# Varying a minibinder against archaeal polyribonucleotide nucleotidyltransferase

The target was polyribonucleotide nucleotidyltransferase from Archaea.

Target sequence: MYVKIPHDRIGAVIGPKGSVKQLIEERSTATLDIDSKSGTVQVLAPDDPVRAMQAMEVVKAIGRGFSPERAIVLFDDDFLVLEVINIAANTPKELKRIKGRIIGTSGRTREMIETVTHVSVSVYGKTVSVIGYPEQTHVAKTAIEMLIDGAPHSSVYGYVEKKRRELAGKQAAHY

Starting binder sequence: SAYSLTIEEAKEKVREYQEEAKEGGPQALLLLFMELFEYYASNDEEYYIFRRKFIIAWREVNA

Computed backbone of the complex, before any changes:
């Protein structure tokens, strides 16, 4: 059972003097086997398969551009999820333009999505990744897909604000 | 599919696979649960539905 991550993200999974790897191993009660050449990370000898899944999700999150500090929150609540959204772009120029739309001027668009839906967002490579509870990540994913598809930012803001009112009026099913 | 699986059915699978894995240890258990994920989840949406049911089932069986 393994996760493959970009070569340039391996250092973040290991961390200074192996500190990130060690933290993941401690929180999951498992061993990480990291092959730096292939970018493959394997979870070994777990006592708890839920913790093993969380370790794999943390590694994947770091691989999709989350800092270790932001990724490790996945250990804090079993029902937090990582969603990875692929950016379908035909050229590097188109990819860069789409990523710019999602991040927004000075990061304002990403920050708005994070604040209103209470999720964490990472834009890395050809993906946008989201950490949060499923109902919240669904709203964030829809907003991000609208941005990828070229929707005006005003339409995205309107959608997210409408959903903020609905989210504020609901009890989260898993709390 | 993940949609039709009840929590009680998931608990039964957890118990069955924990018993089967006793001879192989923790790594064997992880591999068997990955087989369950492959069986019940053929796409991302089914994965998250099954993941939730599996977590609940695991915690209730091993409480």
């Amino acid at each position: 059972m393994y996760v493959k991550i970009p070569h340039d993200r391996i250092g973040a999974v290991i961390g200074p003097k192996g500190s990130v790897k060690q933290l993941i191993e401690e929180r999951s009660t498992a061993t990480l086997d990291i092959d730096s050449k292939s970018g493959t990370v394997q979870v070994l000898a777990p006592d708890d398969p839920v913790r093993a899944m969380q370790a794999m999700e943390v590694v994947k999150a770091i691989g999709r551009g989350f800092s270790p500090e932001r990724a490790i929150v996945l250990f804090d609540d079993d029902f937090l999820v990582l969603e990875v959204i692929n950016i379908a772009a035909n050229t590097p120029k188109e990819l860069k333009r789409i990523k710019g739309r999602i991040i927004g001027t000075s990061g304002r668009t990403r920050e708005m999505i994070e604040t209103v839906t209470h999720v964490s967002v990472s834009v890395y490579g050809k993906t946008v990744s989201v950490i949060g509870y499923p109902e919240q990540t669904h709203v964030a994913k829809t907003a991000i897909e609208m941005l990828i598809d070229g929707a005006p930012h005003s339409s995205v803001y309107g959608y997210v604000e409408k959903k903020r009112r609905e989210l504020a009026g609901k009890q989260a099913a898993h709390y | 599919s993940a949609y039709s699986l009840t929590i009680e059915e998931a608990k039964e699978k957890v118990r069955e696979y924990q018993e089967e894995a006793k001879e192989g240890g923790p790594q064997a258990l992880l591999l068997l649960f990955m087989e369950l994920f492959e069986y019940y989840a053929s796409n991302d949406e089914e994965y998250y539905i099954f993941r939730r049911k599996f977590i609940i089932a695991w915690r209730e069986v091993n409480a």

All structures and effects on binding were computed from a model's assessment of the interface, and none was measured.

## 1. W58K

W58K, in the binder's third helix, was predicted to bind far worse than the starting design, which served as the first reference. Trp58 had rested against target Asp48, Pro49 and Val50 and hydrogen-bonded to Asp48. With lysine, the binder could not be placed reliably. A positive charge near aspartate may look attractive, but a thin, flexible chain probably could not replace the broad indole ring.

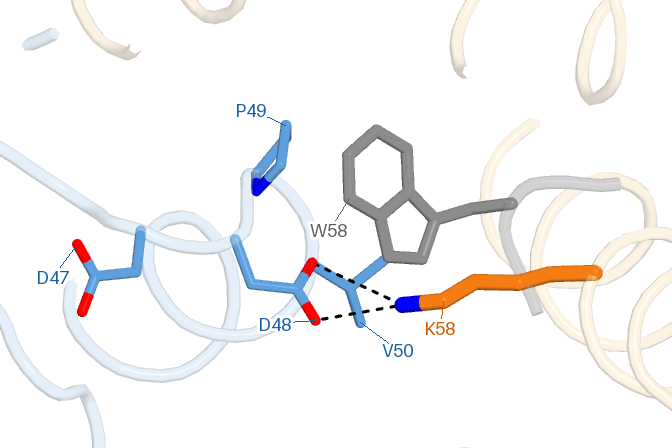
W58K near target Asp48, Pro49 and Val50, with the old side chain gray, the new one orange and target residues blue. These views use one predicted model apiece and draw its polar contacts as dashes; a bond that most other predictions lack is treated as absent in the text.

## 2. R51S

R51S, also in helix 3, greatly reduced predicted binding. Binder Arg51 had formed a salt bridge with target Glu57, hydrogen-bonded to the backbone of Asp78 and Leu80, and lain against Met53 and Val81. Serine is too short to span these partners, which may explain why no dependable binding arrangement emerged.

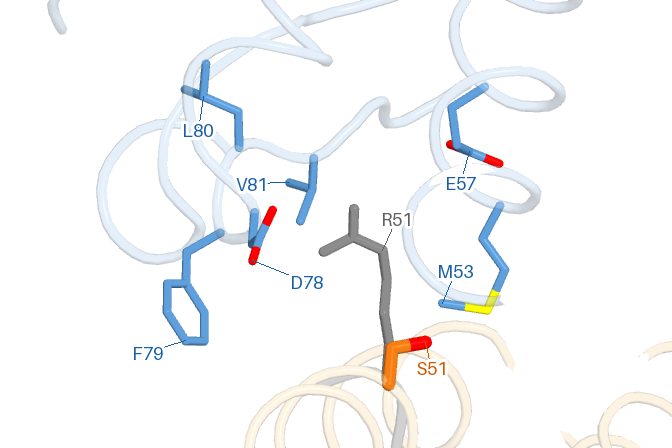
R51S with target Met53, Glu57, Asp78, Leu80 and Val81.

## 3. L30H

Predicted binding was essentially unchanged by L30H in helix 2, so the reference stayed. Leu30 had touched target Met1, Pro46 and Ala52. Histidine kept the Pro46 contact and hydrogen-bonded to the Met1 backbone, perhaps making up for the lost nonpolar packing.

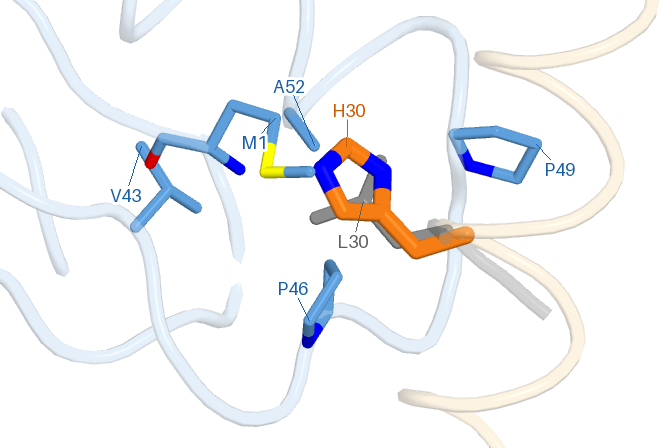
L30H beside target Met1, Pro46 and Ala52.

## 4. Q27E

The helix 2 variant Q27E was level with the reference by the score. Gln27 had hydrogen-bonded to the backbone of target Val43 and Ala45 and leaned on Leu44, whereas glutamate only grazed Leu44 and Ala45. Those hydrogen bonds apparently added little overall.

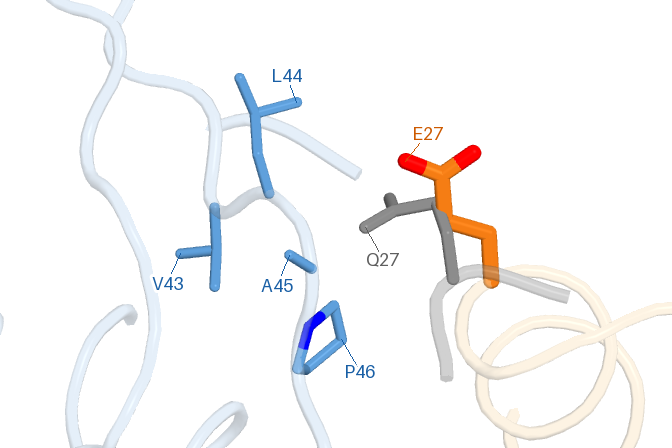
Q27E alongside target Val43, Leu44 and Ala45.

## 5. I56F

I56F, in helix 3, was predicted to bind about as well as the reference. Ile56 had touched target Phe79, but the new ring found no lasting partner, and several other contacts shifted. Placing one aromatic residue near another did not make them stack.

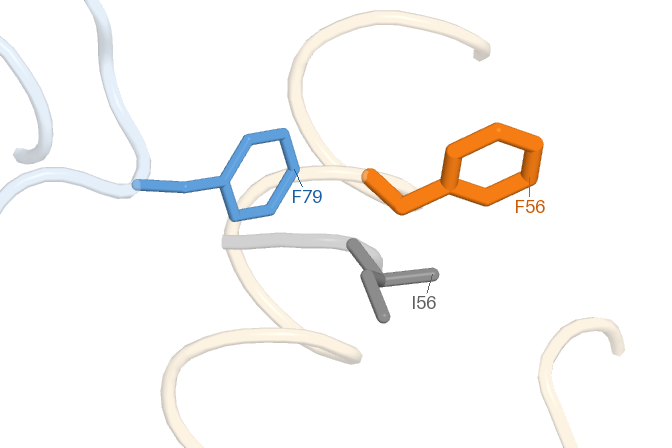
I56F and target Phe79.

## 6. Y48H

Y48H was expected to leave affinity much the same. From helix 3, Tyr48 had covered target Val81 and Glu83 and hydrogen-bonded to the Leu82 backbone. Histidine preserved the packing and bonded to Glu83 instead, suggesting that a smaller polar ring could do similar work.

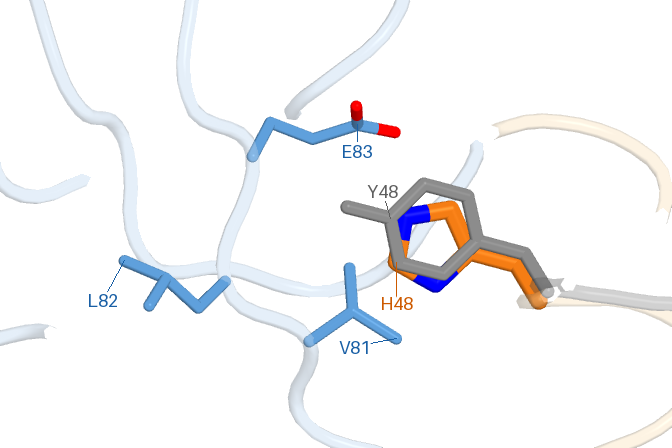
Y48H against target Val81, Leu82 and Glu83.

## 7. D44K

D44K improved predicted binding and became the reference. Asp44, in helix 3, had made no persistent contact, while lysine formed a salt bridge with Glu83 on a target strand. Offering this acidic residue an opposite charge was the likely benefit. Other contacts moved too: binder Tyr48 switched its hydrogen bond from the target's Leu82 backbone to Glu83, and binder Leu31 met target Met1.

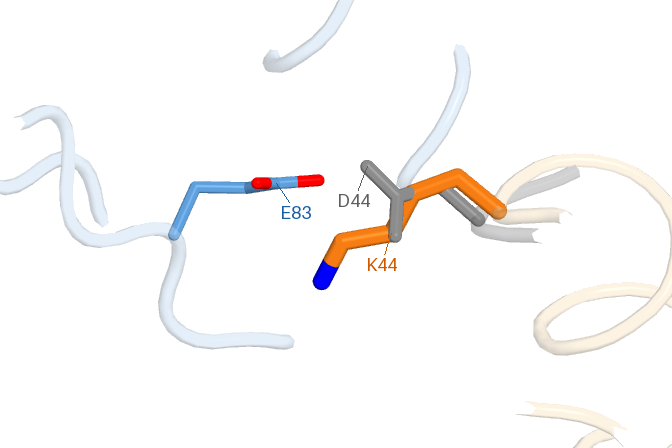
D44K with target Glu83, the old binder superimposed on the new pose.

## 8. F50A

Added to D44K, F50A was superior by the score and was carried forward. Neither side chain at this helix 3 position consistently touched the target, so direct contacts did not explain the gain. Elsewhere, binder Phe33 picked up target Val50 and binder Ile55 picked up target Met53. Removing the bulky ring may have let the helices settle differently.

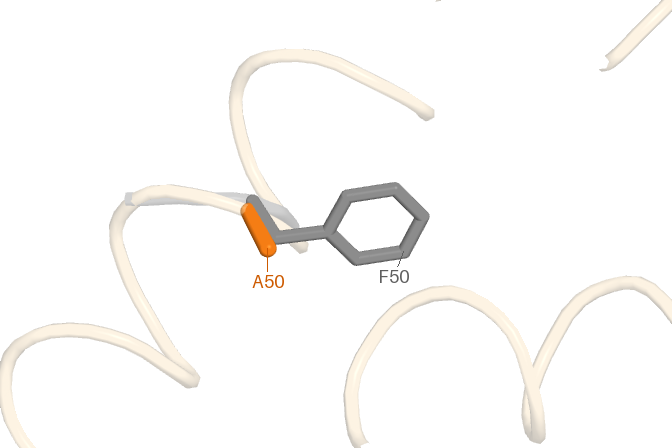
F50A, with no target residue close enough to be drawn.

## 9. R59Q

R59Q, in helix 3, gave a poorer predicted binder than the D44K+F50A reference. Arg59 had formed a salt bridge with target Asp78, despite lying near the target's own Arg51. Glutamine removed that like-charge pairing and hydrogen-bonded to Asp78, but the ionic attraction was apparently worth more.

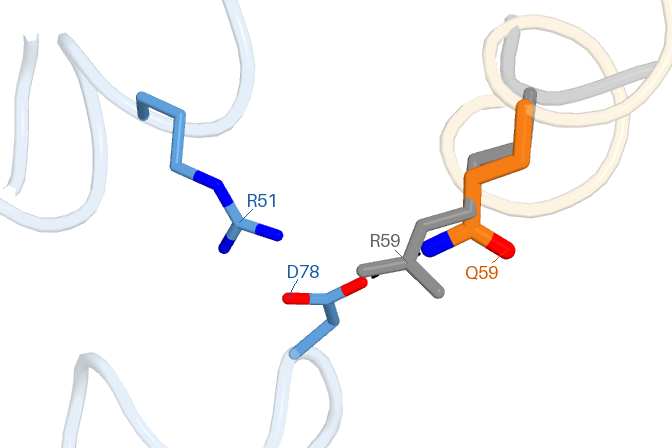
R59Q near target Arg51 and Asp78.

## 10. R59M

R59M was expected to reduce affinity. Methionine gave up the salt bridge and merely brushed target Asp78 and Phe79, while binder Leu30 lost contact with target Pro46 and Pro49. A long side chain without a charge seemed insufficient here.

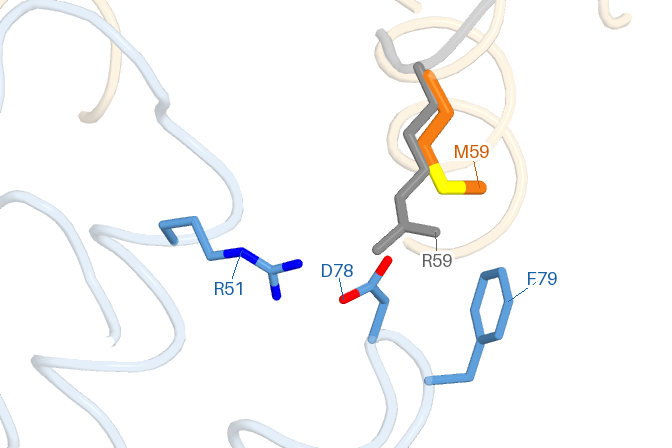
R59M with target Arg51, Asp78 and Phe79.

## 11. Y17M

Y17M, in helix 1, was predicted to bind better, making Y17M+D44K+F50A the reference. Neither tyrosine nor methionine held a contact with the target. In helix 2, binder Leu29 reached target Asp47, and binder Leu30 exchanged target Pro46 for Met53. An indirect effect through the binder's own packing was plausible, though the contacts did not establish it.

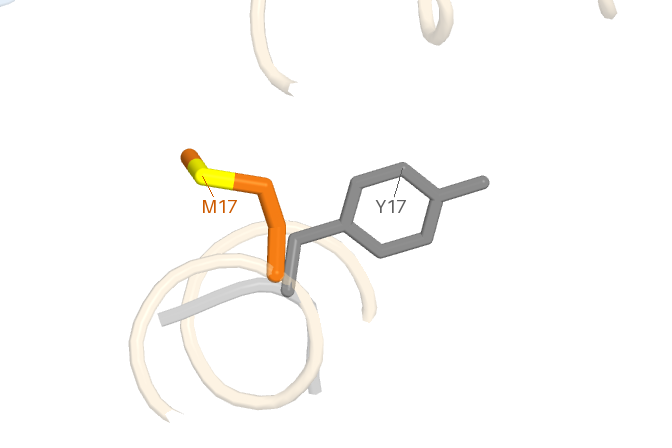
Y17M, with no target residue within drawing range.

## 12. L30W

L30W was inferior to the new reference by the score. Leu30 had by now settled against target Ala52 and Met53. Tryptophan kept these and added target Met1, Pro46, Pro49 and Met56, but binder Leu29 lost target Asp47. The larger ring may have crowded the interface, so touching more of the target need not mean a better fit.

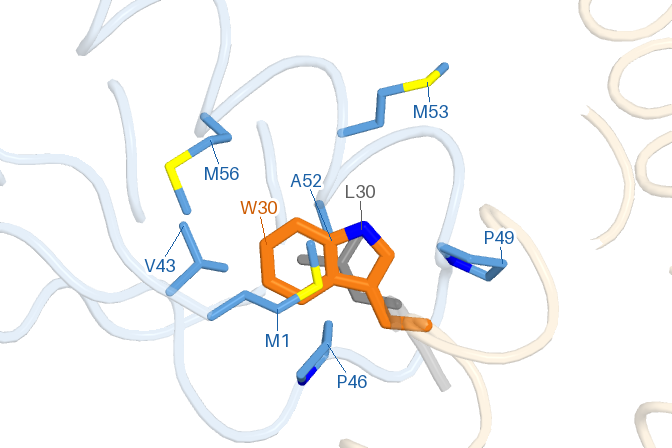
L30W among target Met1, Pro46, Pro49, Ala52, Met53 and Met56.

## 13. I55L

Predicted binding was sharply reduced by I55L in helix 3. Ile55 had nestled among target Val50, Met53, Asp78 and Phe79. Leucine retained only Val50 and Asp78, and the salt bridge from binder Arg51 to target Glu57 disappeared. Because these side chains differ only in where they branch, the site probably depended on shape as well as hydrophobicity.

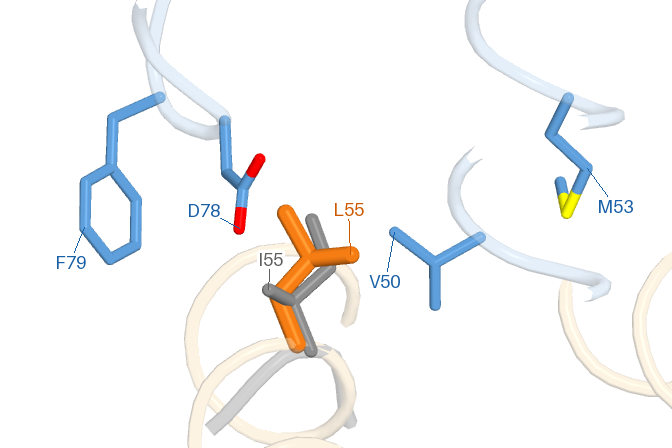
I55L amid target Val50, Met53, Asp78 and Phe79.

## 14. P26G

P26G, in the loop before helix 2, left predicted binding about the same and was not kept. The Pro26 backbone had hydrogen-bonded to that of target Ala45, while glycine only skimmed target Pro46. Neither that bond nor proline's rigidity appeared essential.

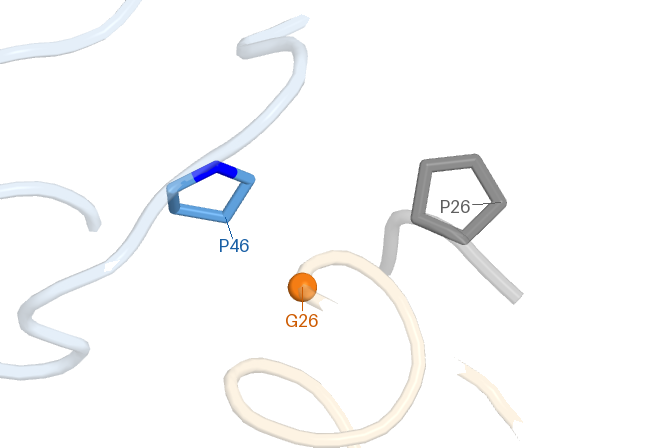
P26G near target Pro46, the old binder superimposed on the new pose.

## 15. F33R

F33R made a far poorer predicted binder. Phe33, in helix 2, had lain over Pro49 and Val50 in a target helix. Arginine found no stable contact, and binder Leu30 and Met34 both lost target Met53. This nonpolar patch presumably offered a charged group nothing in return for shedding its water.

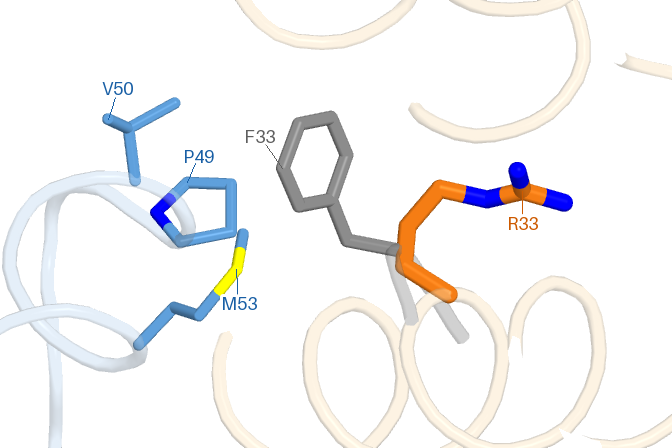
F33R with target Pro49, Val50 and Met53.

## 16. Q27D

By the score, Q27D was comparable to the reference. Here Gln27 had hydrogen-bonded to the backbone of target Met1 and Val43 and touched Leu44. The shorter aspartate bonded to target Gln42 instead. Together with Q27E, this suggested that no particular hydrogen bond was required at this position.

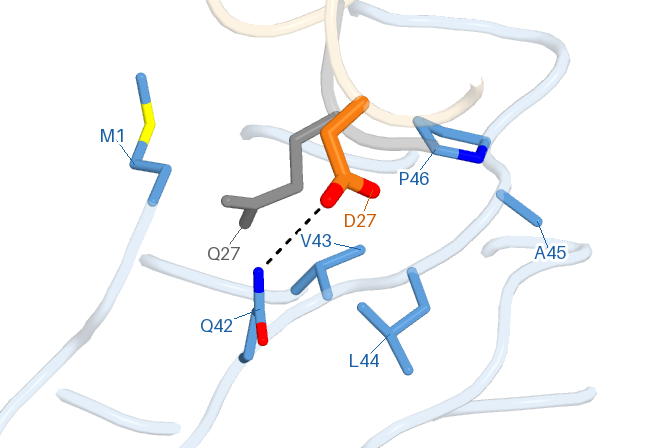
Q27D beside target Met1, Gln42, Val43 and Leu44.

## 17. R51W

R51W was predicted to bind far worse. Tryptophan touched target Met53 and Gln54 and kept the hydrogen bond to the Asp78 backbone, but lost arginine's links to Glu57, Leu80 and Val81. With both a small and a large replacement faring badly, the site seemed to need arginine's combination of reach, charge and hydrogen-bond donors.

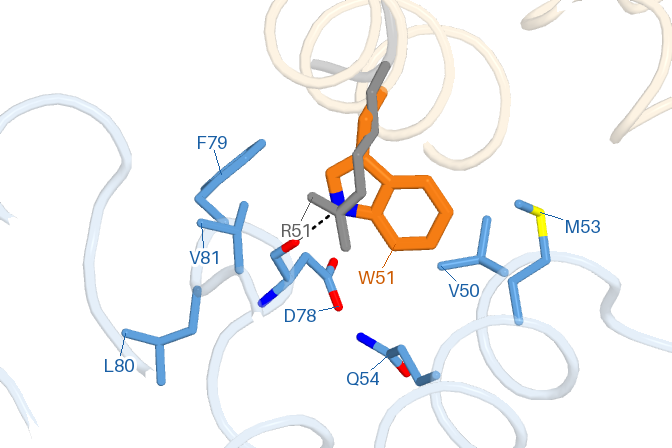
R51W with target Met53, Gln54, Asp78, Leu80 and Val81.

## 18. L31V

No real change in affinity was expected from L31V in helix 2. Valine touched target Met1 just as leucine had, so a shorter hydrophobic side chain seemed sufficient. The reference kept its leucine.

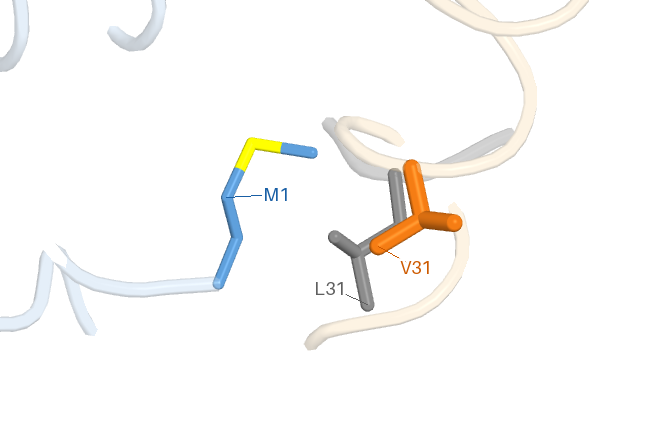
L31V next to target Met1.

## 19. R59D

R59D reduced predicted binding. In this reference, Arg59 had formed salt bridges with target Asp48 and Asp78 and touched Val50. Aspartate lost these and put a negative charge near Asp78. Since the neutral replacements were also inferior, losing the positive side chain was the likeliest shared cause.

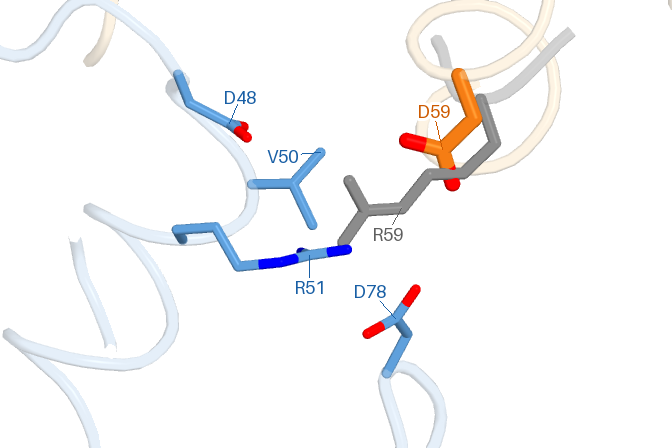
R59D among target Asp48, Val50, Arg51 and Asp78.

## The final design

The best design overall was Y17M+D44K+F50A. It was predicted to bind far better than the start, and its interface was modelled with confidence.

Final binder sequence: SAYSLTIEEAKEKVREMQEEAKEGGPQALLLLFMELFEYYASNKEEYYIARRKFIIAWREVNA

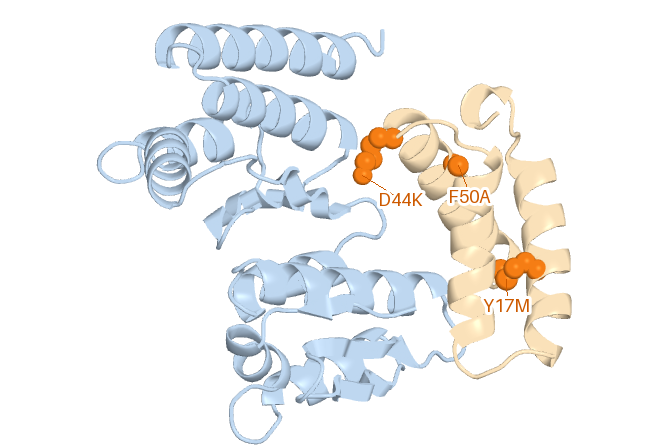
The whole final complex, with the target pale blue, the binder pale orange and the side chains that differ from the start as orange spheres.

## What this target wants from a binder

The predictions favor a closely fitted nonpolar surface over target Pro49, Val50, Met53 and Phe79. In the binder, that means aromatic rings at Phe33 and Trp58 and the beta-branched shape of Ile55. Binder Met34 and Phe37 also touched target Met53, but were never varied.

Around that surface, they favor positive side chains that reach the target's acidic residues. Binder Arg51 was the most sensitive of these, linking target Glu57 with the backbone of Asp78 and Leu80. Binder Arg59 paired with target Asp48 and Asp78, and binder Lys44 with target Glu83. Away from the interface, the predictions prefer Met17 and Ala50 in the binder, probably for indirect reasons.

Binder positions 26, 27, 31, 48 and 56 tolerated the mutations tried without benefiting, and position 30 accepted histidine as well as leucine. The predictions argue against tryptophan's bulk at 30, charged replacements for the rings at 33 and 58, giving up arginine at 51 or 59, and treating leucine as interchangeable with isoleucine at 55.